# Substitutions in a nanobody designed against a CBS domain-containing protein

The target is a CBS domain-containing protein from Gammaproteobacteria.

Target sequence: MDVNKVMVSNVASCRHDTKLESIALMMWDNDCGCIPVVDSENKLIGIVTDRDIAMGAALQHKPLWEMTAQSICGEREVYCCKTRDDIHRALKLMQVHEVRRLPVVDSQNKLVGIISMGDVLASAEPAKDAALPLYELAAMLHAVSAHHTVPKLSASA

Starting nanobody, numbered sequentially along the chain: EVQLQASGGGLVQAGGSLRLSCAASGRTDDDYSMAWFRQAPGKEREFVTAISMSFGKASYTDSVKGRFTISRDNAKNTVYLEMNSLKPEDTAVYYCATLEVLAVRPSAREEHYDYWGQGTQVTVSS

Folding the sequences together gives this model.
């Protein structure tokens, strides 16, 4: 199964000079913990996580509106996959490199989506004669993750 | 299977230059990265530089920035390492390696690399 069948296509992204305050608001608005960084041609150049923002502000002693994606992306490893990659390869990449999400690029390295570990697992375990259908498993995981008023989305990278 | 052919090592005086190359065979796409690692006698192997074959972005360990330049030739599946202003502490066996994943900035951790060349000796005399 190809990554493009599983990925989220409507992905918020930012530029190297986007202020961290704006990126944090994008994360809030999109209920996500990571924002891909792209150039003027929409080619992937990096990724910013909520942890990067928190640690960047703490270590640089600057407010978020005085810092940009460039100032915290640094030289951190950035992995991605292609739309035609097999989803099991994408899962292995996430496991080996300890990332929970991968930006997805086309043949010109332009950002076209993002795929998460949850997306891969949901699509790779079709119901068979099992006692627990996929949609019931997803509902159970949702309920467990939604303890009281605890936020449901984790952006851990 | 990917095989790596490294060349260009040798003996040079301090301040001199060398150019290493590493050709990867068995490639059908650019969805990989190539790196150079080095190991001095009695020391652990360390990251020197890497380049994404697809994205073309290079990274360097701090001790070589401004002196070493990595470049790629995708048509030949080959990378080149131009080493300038060489110092005796650059003396090591230089290994090329491939990382068989698509990356903008590839790993500096040797345990992530999938295929390794035999190494080529670089010796910088004082």
């Amino acid at each position: 199964m190809d990554v493009n069948k599983v990925m989220v296509s409507n992905v918020a992204s930012c530029r190297h000079d986007t202020k961290l305050e704006s990126i944090a608001l994008m994360m809030w608005d999109n209920d996500c913990g990571c924002i891909p960084v792209v150039d003027s041609e929409n080619k992937l150049i990096g990724i910013v996580t909520d942890r990067d923002i928190a640690m960047g502000a703490a270590l640089q002693h600057k407010p978020l509106w005085e810092m940009t994606a460039q100032s915290i992306c640094g030289e951190r490893e950035v992995y991605c996959c292609k739309t035609r990659d097999d989803i099991h390869r994408a899962l292995k990449l996430m496991q080996v490199h300890e990332v929970r999400r991968l930006p997805v690029v086309d043949s010109q390295n332009k950002l076209v989506g993002i795929i998460s570990m949850g997306d891969v697992l949901a699509s790779a375990e079709p119901a068979k004669d099992a006692a627990l259908p996929l949609y019931e498993l997803a509902a159970m995981l949702h309920a467990v993750s939604a303890h009281h008023t605890v936020p449901k989305l984790s952006a851990s990278a | 299977e990917v095989q790596l052919q490294a060349s260009g090592g040798g003996l040079v005086q301090a301040g001199g230059s060398l150019r290493l190359s590493c050709a990867a065979s068995g490639r059908t796409d650019d969805d990989y990265s190539m790196a150079w690692f080095r190991q001095a006698p009695g020391k652990e192997r360390e990251f020197v530089t890497a380049i994404s074959m697809s994205f073309g972005k290079a990274s360097y360990t701090d001790s070589v920035k401004g002196r070493f330049t990595i470049s790629r030739d995708n048509a030949k599946n080959t990378v080149y390492l131009e080493m300038n202003s060489l110092k005796p502490e650059d003396t090591a066996v230089y290994y090329c390696a491939t990382l068989e994943v698509l990356a903008v900035r590839p790993s500096a951790r040797e345990e992530h690399y999938d295929y390794w060349g035999q190494g080529t000796q670089v010796t910088v005399s004082s």

All structures and effects on binding described here are computed predictions, not measurements.

## Glu100→Asp

The first mutant shortens Glu100 in the nanobody's CDR3, a residue joined to target Arg89 by a backbone hydrogen bond. It ranks lower than the starting sequence, which remains the parent. Asp100 keeps that bond, but nanobody Arg105 loses its backbone pairing with target Val78. The shorter side chain may therefore alter the loop's conformation indirectly.

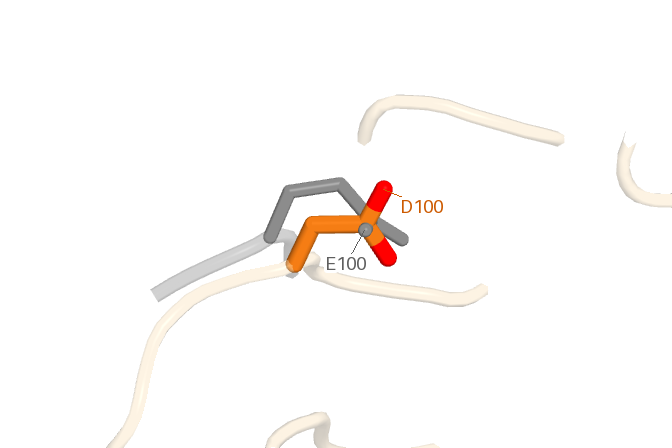
Glu100→Asp, with the old side chain in gray and the new in orange; target residues, blue in the close-ups, are too distant to appear here. These views use one predicted model apiece and draw its polar contacts as dashes; only those that persist from model to model count as bonds in the text.

## Phe55→Ile

Phe55 in CDR2 rests against target Leu44, Cys80 and Asn109. With isoleucine in its place, the nanobody is predicted to bind far worse, and the substitution is dropped. The mutant cannot be placed reliably on the target. Isoleucine is also hydrophobic, so the ring's reach and flat shape probably matter here.

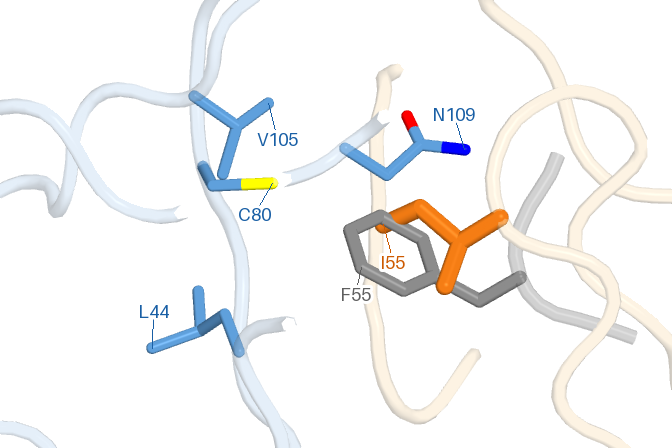
Phe55→Ile beside target Leu44, Cys80, Val105 and Asn109.

## Arg105→Tyr

Arg105 in CDR3 lies along target Glu75 and Arg76, hydrogen-bonds to the backbones of Ile45 and Arg76, and pairs backbone to backbone with Val78. The tyrosine mutant outperforms the parent sequence in silico and replaces it.

Tyr105 retains the Glu75 contact and the Val78 pairing but gives up the other interactions. Nearby, nanobody Ser107 exchanges a hydrogen bond to target Glu77 for a backbone hydrogen bond with Tyr79. A rigid ring may fit this target loop better than a flexible arginine, and it avoids placing positive charge near Arg76.

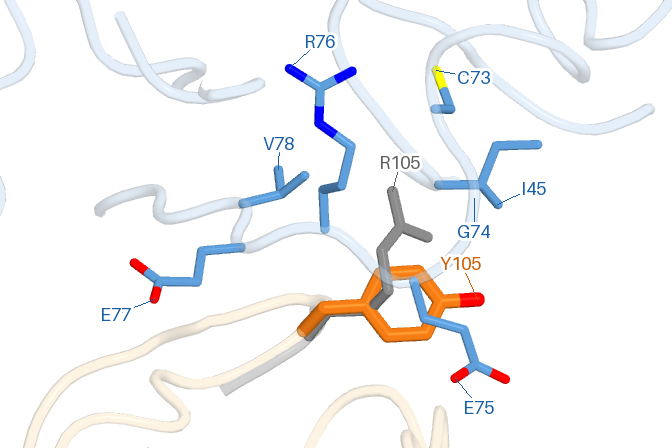
Arg105→Tyr with target Ile45 and the stretch from Cys73 to Val78.

## Leu102→Ile

Leu102 in CDR3 forms a backbone-to-backbone hydrogen bond with target Cys80 and nestles against Cys80, Cys81 and Lys82. Changing it to isoleucine yields a mutant that ranks far lower, so leucine stays. Ile102 has the same partners, while nanobody Ser107 reverts from target Tyr79 to Glu77. The local contacts do not explain so large a drop, although branching next to the backbone could strain the loop.

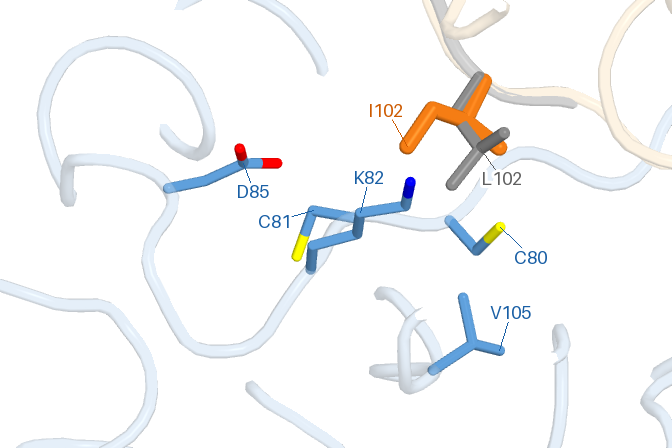
Leu102→Ile near target Cys80, Cys81, Lys82, Asp85 and Val105.

## Leu102→Glu

Glutamate next replaces the same leucine, which covers target Cys80 through Lys82. This mutant is predicted to bind far worse and is discarded. Its position on the target is uncertain. Although target Lys82 offers an opposite charge, burying a carboxylate against the cysteines probably costs more than any salt bridge could repay.

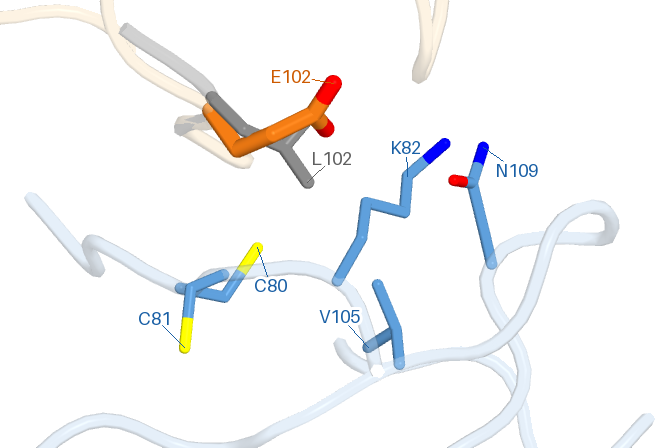
Leu102→Glu near target Cys80, Cys81, Lys82, Val105 and Asn109.

## Leu99→Gly

Leu99, at the beginning of CDR3, only grazes target Tyr79 and His97. Replacing it with glycine gives a mutant that ranks much worse, and the parent sequence is unchanged. No dependable binding arrangement emerges. Since the original contacts are so light, leucine may serve mainly to support the loop, which glycine would leave more mobile.

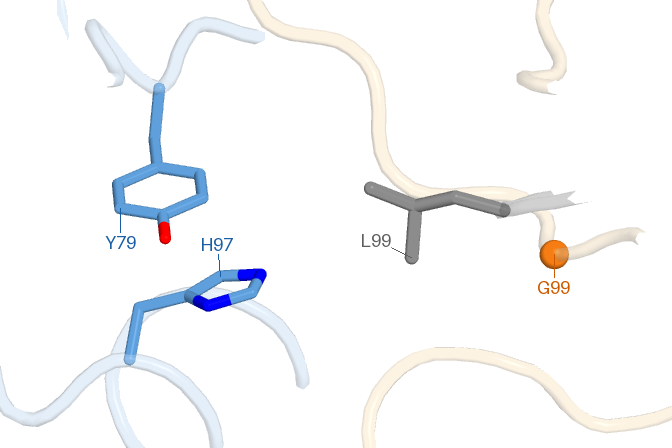
Leu99→Gly with target Tyr79 and His97.

## Phe55→Tyr

This substitution adds a hydroxyl to the CDR2 ring, which in the current parent sequence contacts target Leu44, Cys80, Val105 and Asn109. The mutant underperforms by a wide margin in silico and is not retained.

Tyr55 hydrogen-bonds to the backbone of target Asn109 and stays against that residue, but leaves its nonpolar partners. Nanobody Ser54 and Ser107 lose their backbone hydrogen bonds with target Asn109 and Tyr79, respectively, and nanobody Leu102 separates from target Cys81. Accommodating the hydroxyl appears to displace the ring and disturb both loops.

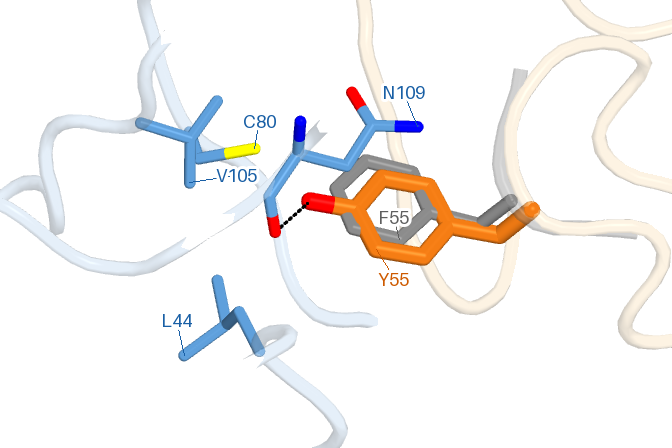
Phe55→Tyr with target Leu44, Cys80, Val105 and Asn109.

## Ala103→Pro

Ala103 sits against target Tyr79, between the CDR3 residues that pair with the target's backbone. A proline here ranks far below the parent sequence, so alanine is kept. The predicted complex is unreliable. Proline lacks an amide hydrogen and restricts backbone angles, which probably disrupts the strand-like pairing on either side.

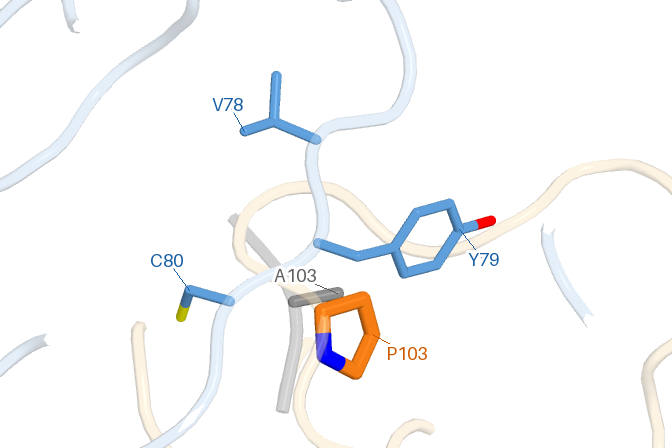
Ala103→Pro alongside target Val78, Tyr79 and Cys80.

## Ser107→Gly

Ser107 in CDR3 engages target Tyr79 through a backbone hydrogen bond, and this substitution removes its side chain. The mutant is predicted to bind better and becomes the parent sequence, carrying Tyr105 with it. Gly107 makes the same bond and adds no contact, so the contacts alone do not account for the gain. Glycine may let the loop turn with less strain or crowding.

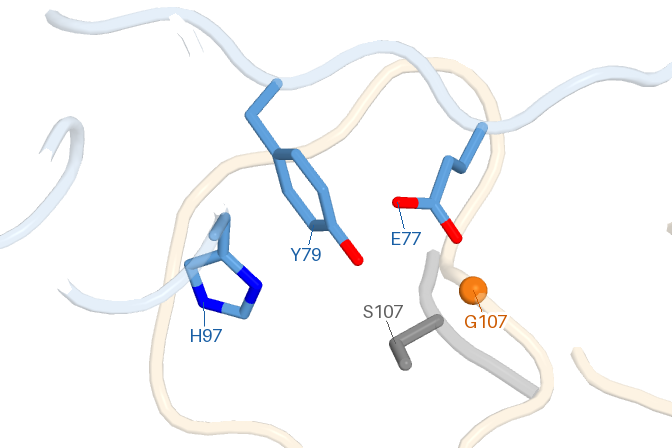
Ser107→Gly near target Glu77, Tyr79 and His97.

## Phe55→Tyr in the Gly107 background

Tyrosine is now introduced at position 55 of the new parent sequence, where phenylalanine still contacts target Leu44, Cys80, Val105 and Asn109. The mutant ranks far lower and is set aside. This time no trustworthy placement is obtained. The similar result in both backgrounds suggests that this largely nonpolar patch has little room for a hydroxyl.

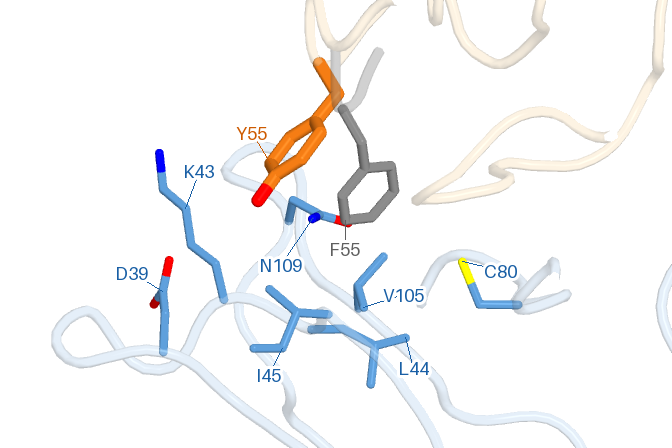
Phe55→Tyr in the Gly107 background, with target residues including Leu44, Ile45, Cys80, Val105 and Asn109.

## Tyr105→Leu

Nanobody Tyr105, which leans on target Glu75 and pairs with the Val78 backbone, is changed to leucine. Binding is predicted to be much worse, and tyrosine remains. Leu105 makes no consistent contact with the target, and nanobody Phe55 loses touch with target Val105. A shorter, purely aliphatic side chain seems poorly matched to this polar loop.

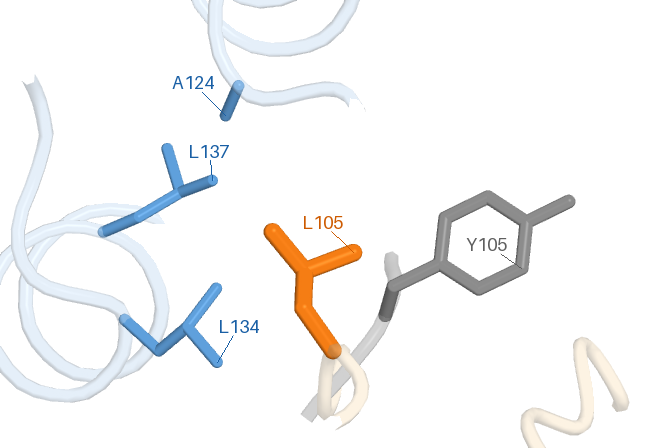
Tyr105→Leu, with the previous nanobody superimposed on the new pose and target Ala124, Leu134 and Leu137 shown.

## Val104→Thr

Val104 in CDR3 fits among target Leu44, Ile45 and Val78 and shares a backbone hydrogen bond with Val78. Its threonine mutant underperforms heavily in silico and is not carried forward. The binding mode is left unresolved. Threonine has nearly the shape of valine, so the likely cause is a hydroxyl where these hydrophobic neighbors favor a methyl group.

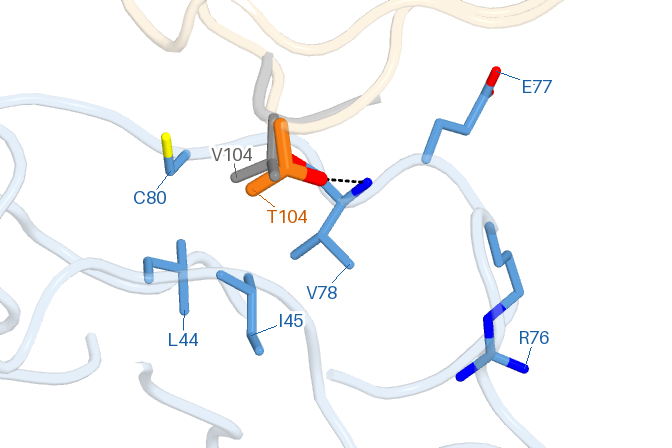
Val104→Thr among target Leu44, Ile45, Arg76, Glu77, Val78 and Cys80.

## Ala108→Arg

Ala108 in CDR3 makes only marginal contact with target Glu77. With arginine at this position, the mutant ranks higher and becomes the parent sequence, retaining Tyr105 and Gly107.

Arg108 forms a salt bridge with target Glu75. Framework Lys65 of the nanobody also regains the salt bridge to Glu75 that it had in the starting design. The long, positive side chain probably helps by reaching an acidic residue that alanine cannot.

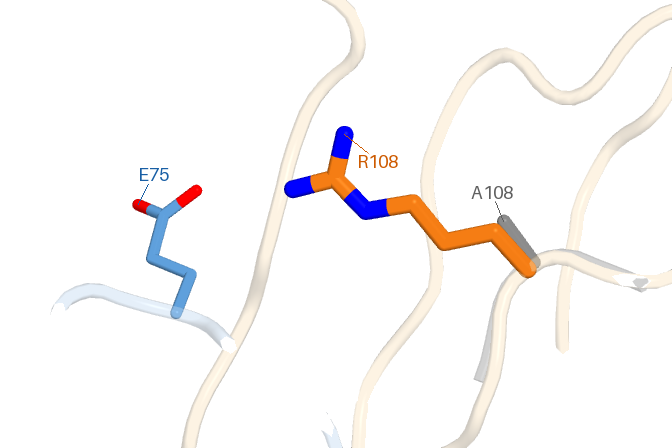
Ala108→Arg with target Glu75.

## Val104→Ser

Serine replaces the CDR3 valine that sits among target Leu44, Ile45 and Val78. The result ranks much worse than the parent sequence, so valine is retained. Ser104 preserves the backbone bond to Val78 and still touches Leu44, but no longer fills the space against Ile45 and Val78. Together with the threonine mutant, this suggests that the site needs nonpolar bulk as well as backbone pairing.

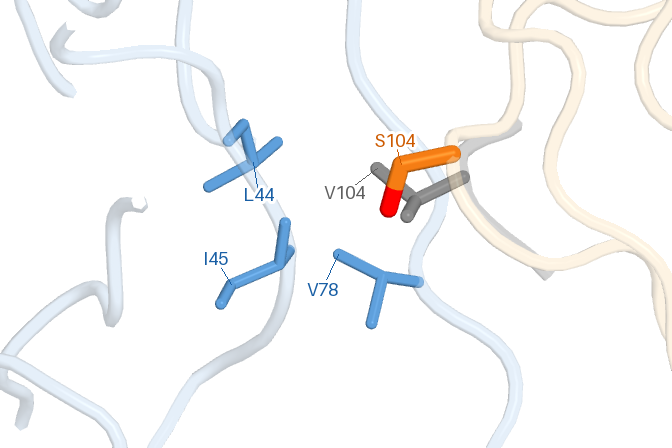
Val104→Ser with target Leu44, Ile45 and Val78.

## Leu102→Phe

Phenylalanine enlarges the CDR3 residue that lies against target Cys80, Cys81 and Lys82 and bonds to the Cys80 backbone. The mutant is predicted to bind worse, and the parent sequence stands.

Phe102 keeps these interactions and also reaches target Val105. Elsewhere, nanobody Tyr105 gains contact with target Glu77, while nanobody Leu99 loses contact with Tyr79. The larger ring may shift the loop. Given the isoleucine and glutamate results, the site seems to favor leucine's particular shape as well as its hydrophobicity.

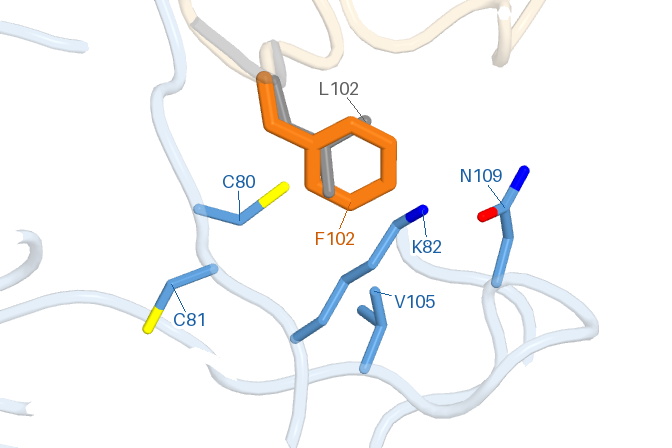
Leu102→Phe near target Cys80, Cys81, Lys82, Val105 and Asn109.

## Tyr105→His

Histidine places a smaller ring at nanobody position 105, where tyrosine contacts target Glu75 and pairs with the Val78 backbone. This mutant ranks far lower and is dropped. His105 preserves both interactions and also touches target Glu77, so the contacts offer no clear explanation. As tyrosine ranks above arginine, leucine and histidine, its combination of length and broad ring surface may be what suits the site.

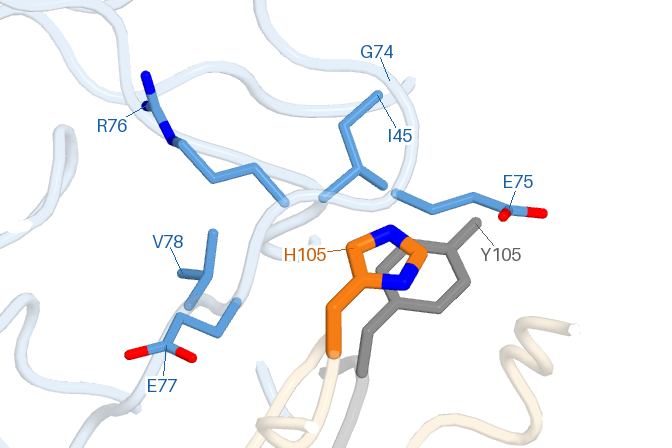
Tyr105→His with target Ile45 and the stretch from Gly74 to Val78.

## Leu99→Pro

In the current parent sequence, nanobody Leu99 rests against target Tyr79. Substituting proline causes the mutant to underperform severely in silico, and leucine is kept. No credible docking geometry is found. Both proline and glycine remove the leucine side chain and change backbone preferences, so either may misdirect CDR3 as it leaves the framework.

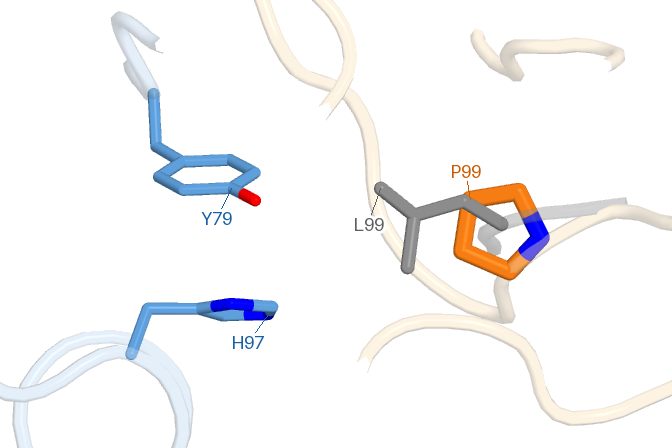
Leu99→Pro, superimposed on the earlier design's pose, with target Tyr79 and His97.

## Pro106→Arg

Pro106 in CDR3 lightly brushes target Glu77 and Tyr79. The arginine mutant is predicted to bind far worse, leaving the parent sequence in place. Its orientation on the target cannot be assigned with confidence. Proline probably holds the loop in shape, a role that a positive charge near target Glu77 would not replace.

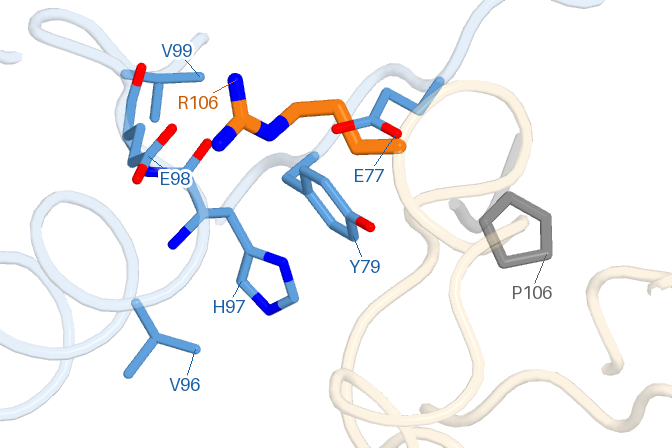
Pro106→Arg, superimposed on the earlier design's pose, with target residues including Glu77, Tyr79, His97 and Glu98.

## Resulting design and target preferences

The best design combines Arg105→Tyr, Ser107→Gly and Ala108→Arg. It ranks far higher than the starting nanobody, and its interface is predicted with confidence.

Final sequence: EVQLQASGGGLVQAGGSLRLSCAASGRTDDDYSMAWFRQAPGKEREFVTAISMSFGKASYTDSVKGRFTISRDNAKNTVYLEMNSLKPEDTAVYYCATLEVLAVYPGRREEHYDYWGQGTQVTVSS

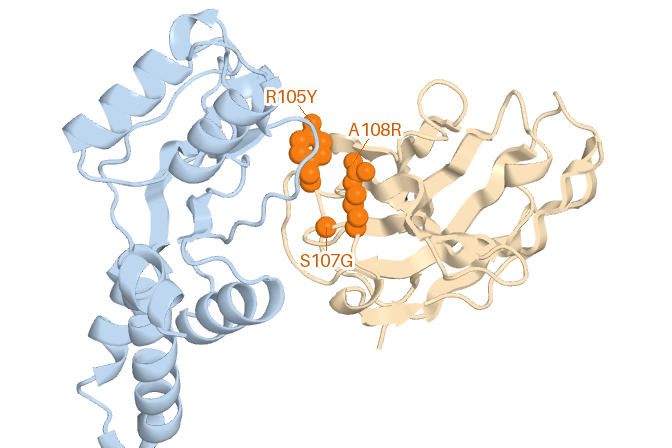
The final complex, with the target in pale blue, the nanobody in pale orange and the side chains that differ from the start as orange spheres.

The predictions favor a CDR3 that runs alongside target Val78 to Cys80 and pairs with that backbone through nanobody residues 102, 104 and 105. Around this pairing, they favor closely fitted nonpolar side chains: Leu102 against target Cys80 to Lys82, Val104 among Leu44, Ile45 and Val78, and CDR2 Phe55 over Leu44, Cys80 and Val105. Nanobody Leu99, Val101 and Ala103 cover target Tyr79.

At the acidic loop, the predictions favor tyrosine at nanobody position 105 and arginine at 108, which joins Lys65 in engaging target Glu75. They also prefer Glu100 to aspartate, and Pro106 followed by Gly107, probably for loop shape. Nanobody Asp31, Ser54 and His112 contact target Lys82, Asn109 and His97, respectively, but their contributions are untested.

The predictions disfavor added polarity at nanobody positions 55, 102 and 104, and even other hydrophobic shapes at 55 and 102. Leucine or histidine at 105, glycine or proline at 99, proline at 103 and arginine at 106 are also best avoided. Extra contacts do not ensure a higher rank, and residues that scarcely meet the target can still matter greatly to predicted binding.